# A nanobody against a PadR family transcriptional regulator

The starting design is a nanobody that rests all three CDR loops on a largely helical surface of its target, a PadR family transcriptional regulator from Sporomusaceae.

Target sequence: MPHRTEDYQTWVKVITALFILSILEEGAAHGNKINEEIKRRTDKMLNPNPNVLYPLLRVMEEKGYIAGSWDNVSTRNKRVYTINDCGKASIPALREKVDQHLCAAEQKLKMIRSSLLARSQEEKE

Starting design: QLQLVESGGGLVQAGGSMRLSCAASRNTNDYLVGWHRQAPGKQRELVAKIFRDATDYADSVKGRFTISRDNTKNTVYLQMNSLKVEDTAVYYCAAYDLLSLEEYWGQGTQVTVSS

The predicted pose of the binder on its target:
């Protein structure tokens, strides 16, 4: 009874959470700005669905990694997020775990490519 | 699986002090550990949190409460000073891991501040 989709979705959320913290470490931002920054930094390879991004922001706020507030002089649909000290402190630990996951994924892809898809003879020479 | 057990609650006079303990079944250095409280008829609120050496506090307790960690005992503490009647609540220890999206909760300890 394999269950592969849940592992993928979990890592998308973890990677997105690390982007959120990294972006907010550079300054307060609204959710739409965070989304645009993720797209820009990944050359649009990550395009977080609002149905994933905003619930994740809510969870991160509820758990205490970031803080949100409504702008006193703006409309109520501009929620500004800021990172707190616990969120900042979690970045190195989260980065390490993401790196471990990415290294394992890269190794798997390398093995699949070498086993099934011989690409270039020039690099051997 | 992380297990959390709170202790140290009880009855205390307003202006007094109390220390809560959250004993964990293993090291919590890679978790965001928080103290939450829930007064009767109110929503649970996060009052203090710690990750590694970083701490944050709710405005309502800032300057009065101090969260700390002893990794040799796998224990997180909440030192509560200058207690007020409005601090009366059940206090819960919780730990969060963004990687697993898992949260772990203790069963809570009652703190009652009498005037």
């Amino acid at each position: 009874m394999p269950h592969r989709t849940e592992d993928y979705q979990t890592w998308v959320k973890v990677i997105t959470a690390l982007f959120i913290l990294s972006i907010l470490e550079e300054g307060a931002a609204h959710g739409n700005k965070i989304n645009e920054e993720i797209k820009r930094r990944t050359d649009k390879m990550l395009n977080p669905n609002p149905n994933v991004l905003y619930p994740l922001l809510r969870v991160m706020e509820e758990k205490g990694y970031i803080a949100g507030s409504w702008d006193n002089v703006s409309t109520r649909n501009k929620r500004v997020y800021t990172i707190n000290d616990c969120g900042k402190a979690s970045i190195p630990a989260l980065r390490e775990k993401v790196d471990q996951h990415l290294c394992a994924a890269e190794q798997k892809l390398k093995m699949i490519r070498s086993s099934l898809l011989a690409r270039s003879q020039e690099e051997k020479e | 699986q992380l297990q959390l057990v709170e202790s140290g609650g009880g009855l205390v006079q307003a202006g007094g002090s109390m220390r809560l303990s959250c004993a964990a079944s293993r090291n919590t250095n890679d978790y965001l550990v928080g103290w939450h409280r829930q007064a009767p008829g109110k929503q649970r609120e996060l009052v203090a949190k710690i990750f590694r050496d970083a701490t944050d506090y709710a405005d309502s307790v800032k300057g009065r409460f101090t969260i700390s960690r002893d990794n040799t005992k796998n224990t997180v503490y909440l030192q509560m000073n200058s207690l007020k009647v409005e601090d009366t609540a059940v206090y819960y220890c919780a730990a969060y891991d963004l990687l697993s999206l898992e949260e772990y909760w203790g069963q809570g300890t009652q703190v009652t501040v009498s005037s």

Numbering is sequential along each chain. CDR1 sits against target Lys63, Gly64 and Tyr65, CDR2 covers the helix around target Cys86, and CDR3 stretches from target Lys63 to Val14 and Lys97. All structures and binding outcomes here come from computation, and none from measurement. Each candidate is made from the template, the best design so far, and replaces it only by ranking higher.

## The CDR3 tip and the CDR2 contact

What happens when L99I reshapes a hydrophobic side chain in CDR3? Predicted affinity is about the same. Isoleucine keeps leucine's contacts with target Leu94 and Lys97 and exchanges Val14 for Trp11, apparently an even trade.

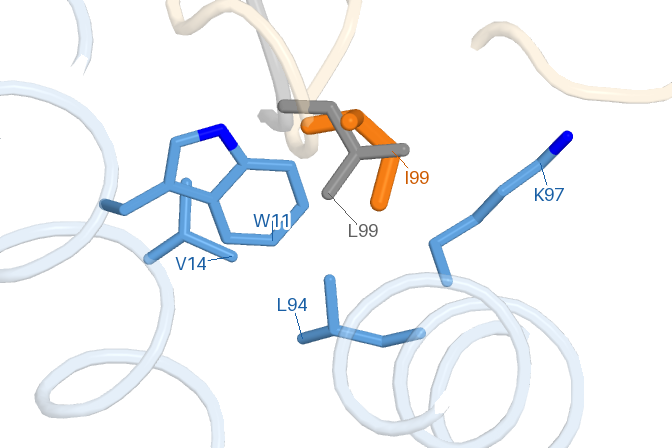
L99I, with the old side chain gray, the new one orange, and target Trp11, Val14, Leu94 and Lys97 blue. Here and below, any dashes link polar atoms that lie close in one sampled model; the discussion ignores those that don't recur across predictions.

How does an acid fare in CDR2, with F51D? The candidate ranks far lower. Binder Phe51 lies against target Cys86, Ala89, Ser90 and Ala93, while the aspartate variant cannot be placed reliably. Burying a charge against these small, uncharged residues is probably costly.

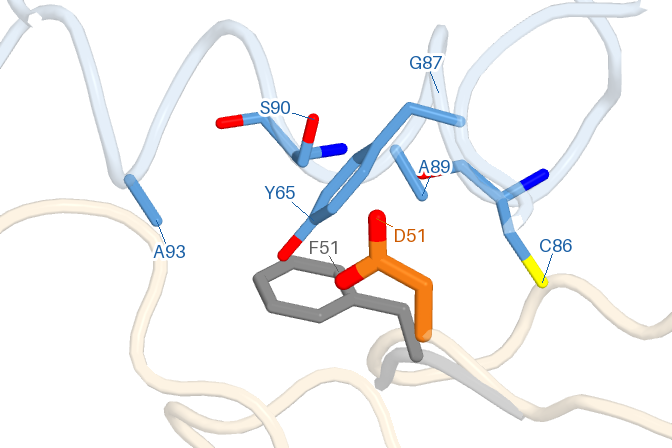
F51D laid onto the template's pose, near target Cys86, Ala89, Ser90 and Ala93.

And alanine at the same position, F51A? This is predicted to bind better and becomes the template. Of the ring's four target partners, only Cys86 remains. Lost contacts hardly explain a gain, but the ring may be too bulky for CDR2 to settle comfortably.

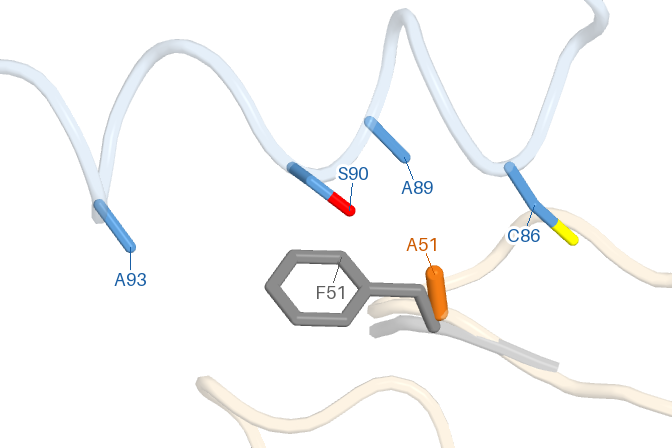
F51A beside target Cys86, Ala89, Ser90 and Ala93.

What does A54I do, further along CDR2? Predicted affinity is much lower. Alanine fits against target Asp85 and Cys86, and with isoleucine no dependable binding geometry emerges. The larger side chain may crowd the helix.

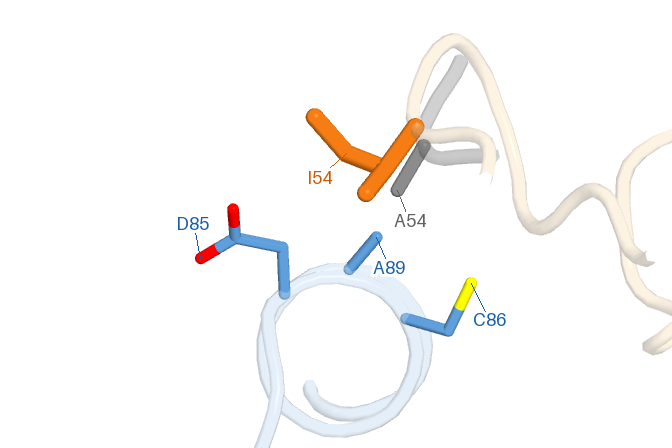
A54I beside target Asp85, Cys86 and Ala89.

## CDR3 and the target's lysines

What follows from putting proline into CDR3 with E102P? The candidate ranks far lower. Binder Glu102 has no stable target contact, yet the variant's placement becomes uncertain. Proline restricts the backbone and removes an amide hydrogen, so it may distort the loop that positions its neighbours.

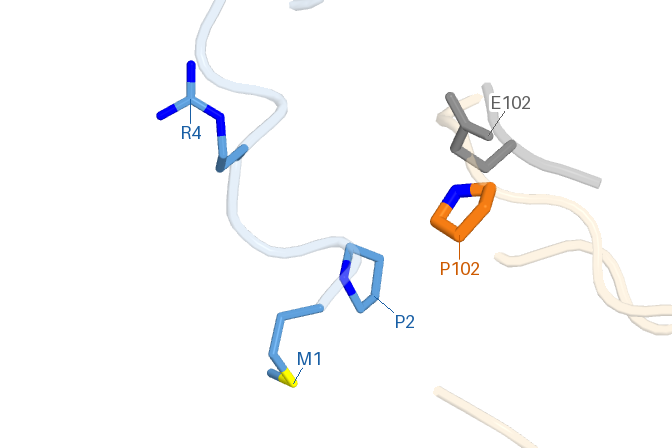
E102P with target Met1, Pro2 and Arg4.

How does Y96D, a ring exchanged for an acid, compare? It ranks higher and is carried forward. Aspartate retains the packing on target Lys63 and Tyr65 and the backbone hydrogen bond to Tyr65. It adds a salt bridge to Lys63 and another hydrogen bond to Tyr65, which plausibly help. Elsewhere, binder Asp97 pairs with target Lys97, while binder Leu32 leaves target Gly64.

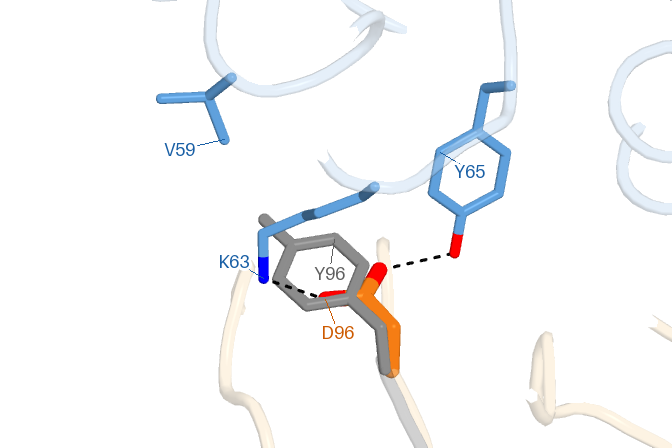
Y96D beside target Val59, Lys63 and Tyr65.

What if L99S makes the CDR3 tip small and polar? Predicted affinity is higher, and Ser99 joins the template. Leucine here touches target Trp11, Val14 and Lys97, whereas serine meets only Lys97. The contacts leave the gain unexplained, though serine may be easier to accommodate beside a charged lysine.

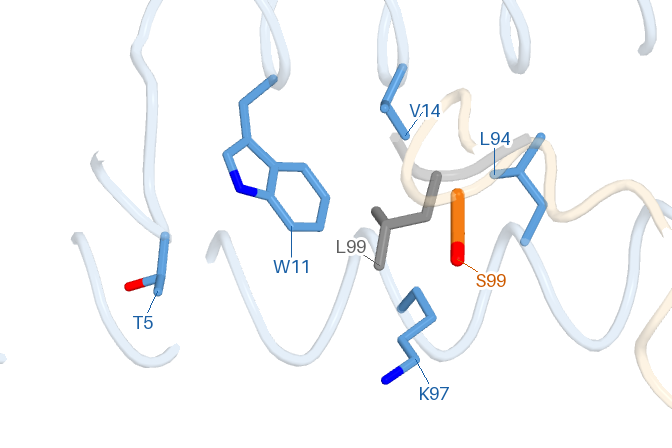
L99S among target Trp11, Val14, Leu94 and Lys97.

How do two mutations, A51V/D96F, fare together? The pair is predicted to bind better, and both enter the template. Binder Val51 reaches beyond target Cys86 to Ala89 and Ser90. Binder Phe96 gives up aspartate's salt bridge and side-chain hydrogen bond, but keeps the backbone bond and the packing on target Lys63 and Tyr65. Binder Leu32 regains target Gly64, and binder Glu103 now leans on target Lys63. Improved packing may be responsible, but neither mutation can take the credit alone.

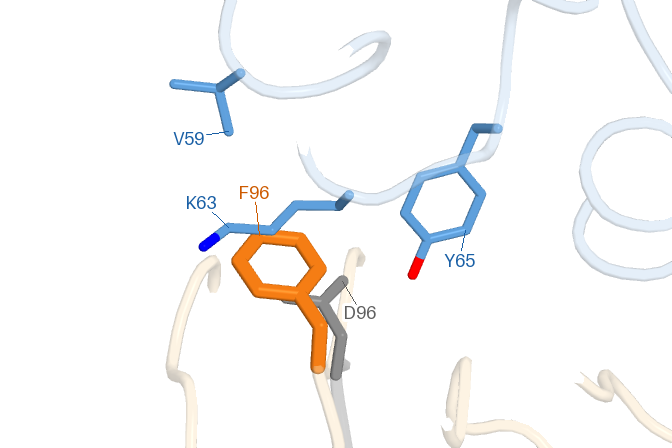
D96F beside target Val59, Lys63 and Tyr65.

## Around target Cys86 and Lys63

What does valine do in CDR2, with A54V? The ranking hardly moves. Valine keeps target Asp85 and Cys86 and adds Ala89. Its contrast with isoleucine suggests a size limit, although the two mutations are made on different templates.

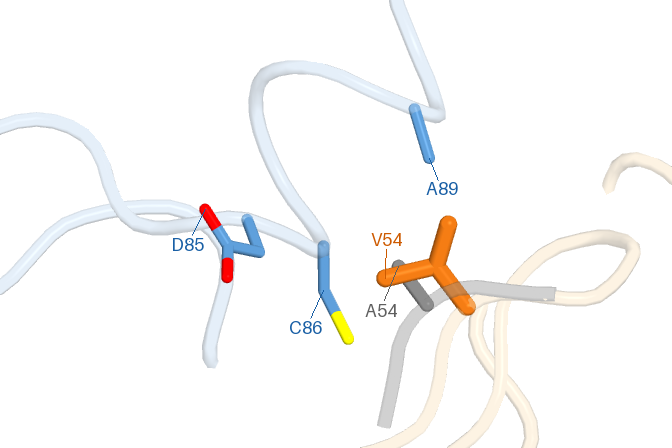
A54V beside target Asp85, Cys86 and Ala89.

Does shortening a lysine with K49T matter? Predicted affinity is essentially unchanged. Binder Lys49 contacts target Gly64 and Cys86 and hydrogen-bonds to the Gly64 backbone, while threonine only grazes Lys63 and Cys86. Binder Glu103 also loses its packing against target Lys63. These interactions seem to bring little net benefit.

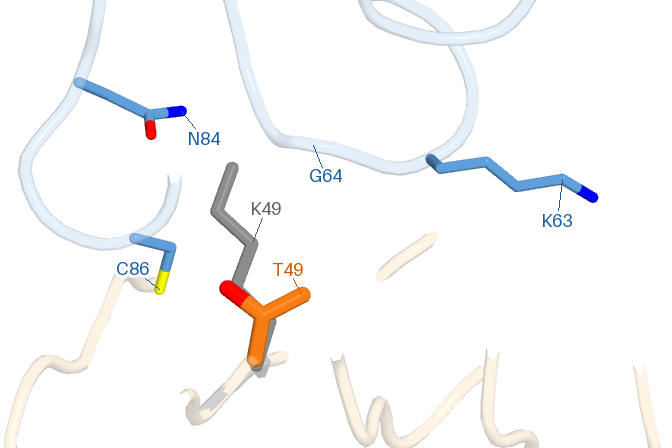
K49T near target Lys63, Gly64, Asn84 and Cys86.

What about E103W, an aromatic in place of a CDR3 acid? It is predicted to bind far worse. Glutamate lies against target Lys63 and forms a salt bridge with it, and the tryptophan variant has no trustworthy placement. Losing the charge pair, adding bulk, or both could be the cause.

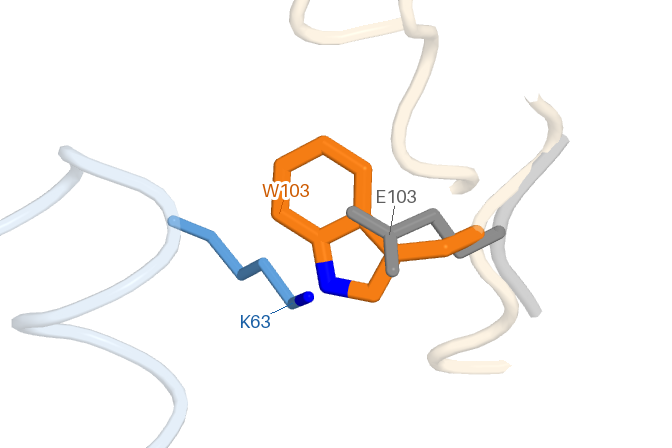
E103W laid onto the template's pose beside target Lys63.

And tryptophan in CDR2, with R52W? This candidate ranks about level with the template. Arginine only brushes target Ala89, Pro92 and Ala93, and tryptophan likewise skims the two alanines, as expected of a peripheral position. Binder Leu101 gains target Val14 without evident benefit.

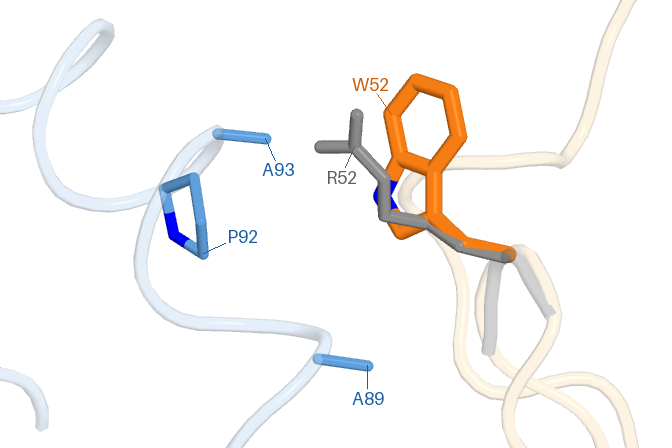
R52W near target Ala89, Pro92 and Ala93.

How does CDR1 respond to a positive charge, L32R? Predicted affinity stays about the same. Leucine covers target Lys63, Gly64 and Tyr65, while arginine keeps Tyr65 and hydrogen-bonds to the Lys63 backbone. That gain may be offset by the loss of hydrogen bonds from binder Lys49 to target Gly64 and from binder Phe96 to target Tyr65.

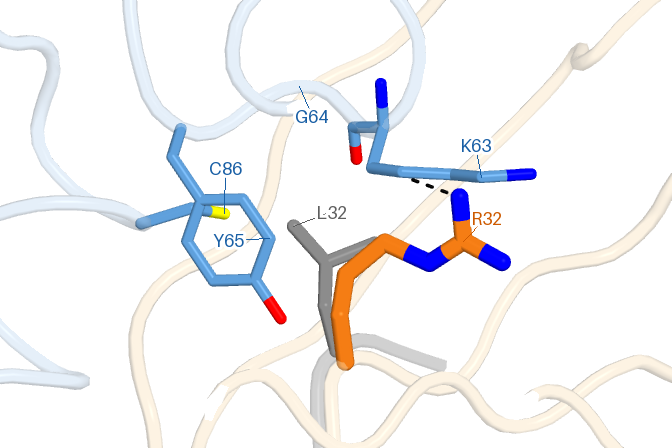
L32R beside target Lys63, Gly64, Tyr65 and Cys86.

What comes of combining CDR1 and CDR3 mutations in L32V/E103W? The pair ranks much lower. Both original residues touch target Lys63, and the variant's position is too uncertain to assign new contacts. E103W alone produces a similar drop, so this says little about valine.

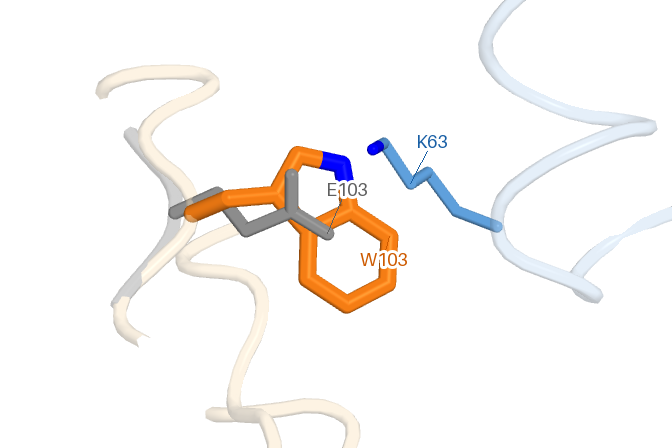
E103W from the double mutant, laid onto the template's pose beside target Lys63.

What happens when F96E returns an acid to binder position 96? Predicted affinity is far lower. Glutamate forms a salt bridge with target Lys63 and retains the backbone hydrogen bond to Tyr65, but no longer packs against that tyrosine. Binder Glu103 also loses its packing on Lys63. Tyrosine, aspartate and phenylalanine all rest against target Tyr65, which suggests that this fit matters more than the charge pair.

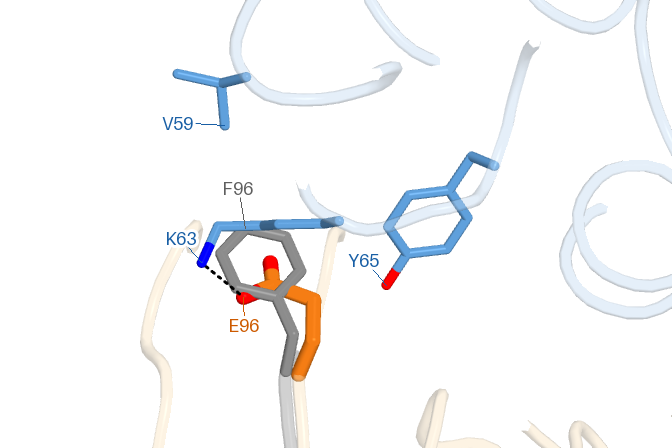
F96E beside target Val59, Lys63 and Tyr65.

## The CDR2 face and the interface edges

Does one more carbon, V51L, make a difference? The candidate is predicted to bind about as well. Leucine meets the same target residues as valine: Cys86, Ala89 and Ser90. Binder Leu32 gains target Cys86 while binder Phe96 loses its backbone bond to target Tyr65, changes that may cancel.

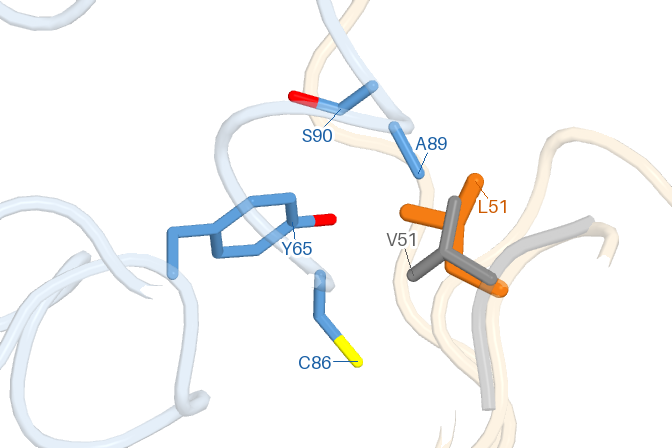
V51L beside target Tyr65, Cys86, Ala89 and Ser90.

What does a long, charged side chain do in T55R? The ranking is much the same. Threonine and arginine both scarcely reach target Cys86, so the charge probably stays in solvent. Binder Leu101 again picks up target Val14.

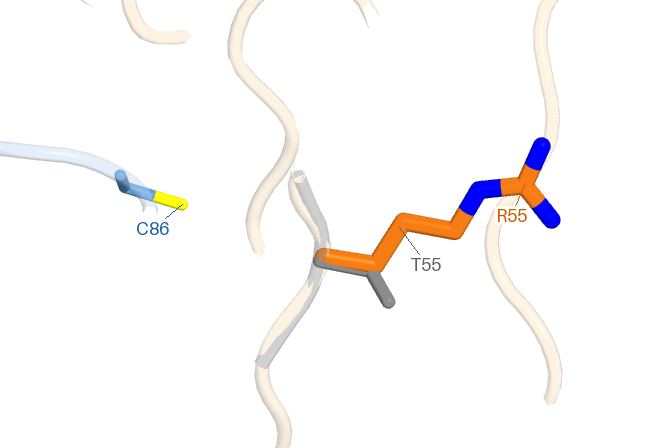
T55R near target Cys86.

How do two tryptophans fare, in L32W/S99W? They are predicted to bind much worse. Binder Trp32 hydrogen-bonds to the target Lys63 backbone and keeps Lys63 and Tyr65, but loses Gly64. Binder Trp99 spreads beyond target Lys97 to Trp11, Val14, Val98 and His101. Meanwhile, binder Lys49 and Phe96 lose their hydrogen bonds to the target, and Glu103 its packing. The rings may push the binder out of position, though their separate effects are unknown.

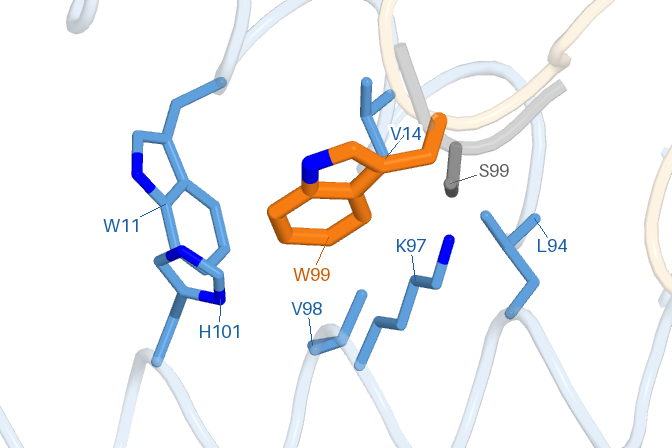
S99W among target Trp11, Val14, Lys97, Val98 and His101.

What about I50R, also in CDR2? Predicted affinity shows no clear change. Either side chain makes only glancing contact with target Cys86, so this position appears to contribute little directly.

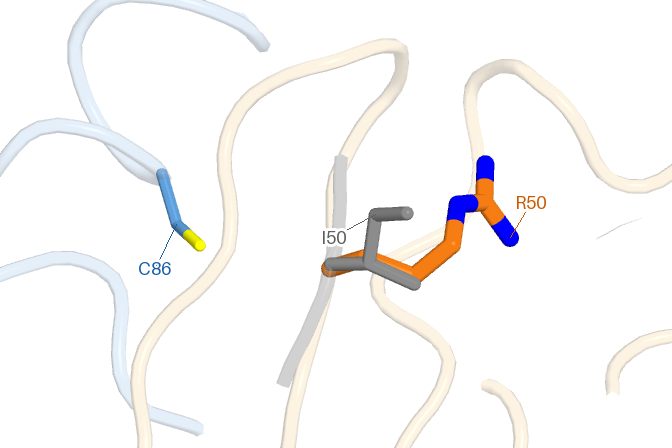
I50R near target Cys86.

## The whole interface

The best design overall is the template formed by A51V/D96F. It differs from the start by F51V/Y96F/L99S, ranks far higher, and has a confidently predicted interface.

Final design: QLQLVESGGGLVQAGGSMRLSCAASRNTNDYLVGWHRQAPGKQRELVAKIVRDATDYADSVKGRFTISRDNTKNTVYLQMNSLKVEDTAVYYCAAFDLSSLEEYWGQGTQVTVSS

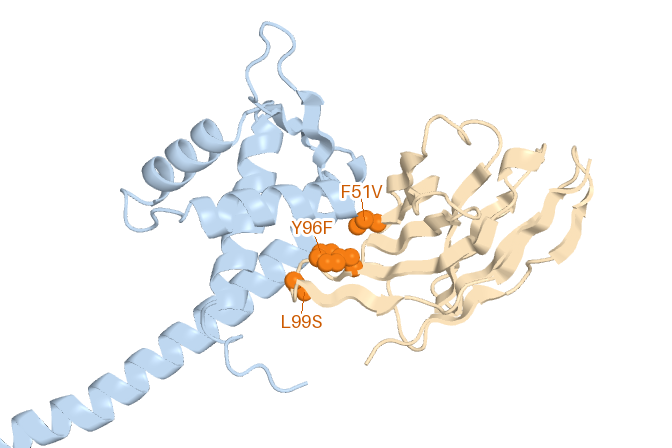
The final complex, with the target pale blue, the binder pale orange, and side chains that differ from the start as orange spheres.

The predictions favor a binder fitted closely around target Lys63 and Tyr65. Binder position 96 should pack against both, as phenylalanine does, and position 103 should keep glutamate for its salt bridge. Binder Leu32 and Lys49 flank this patch but tolerate some change. Binder Leu98, against target Ala17, Met60, Tyr65 and Leu94, supplies hydrophobic contact, though no candidate tests it.

Along the target's Cys86 helix, the predictions prefer modest nonpolar side chains: valine or leucine at binder position 51, and alanine or valine at 54. At 99, small, polar serine ranks above leucine. The choices to avoid are aspartate at 51, isoleucine at 54, glutamate at 96, proline at 102, tryptophan at 103, and paired tryptophans at 32 and 99. On this surface, predicted affinity seems to depend more on preserving the central fit than on reaching additional target residues.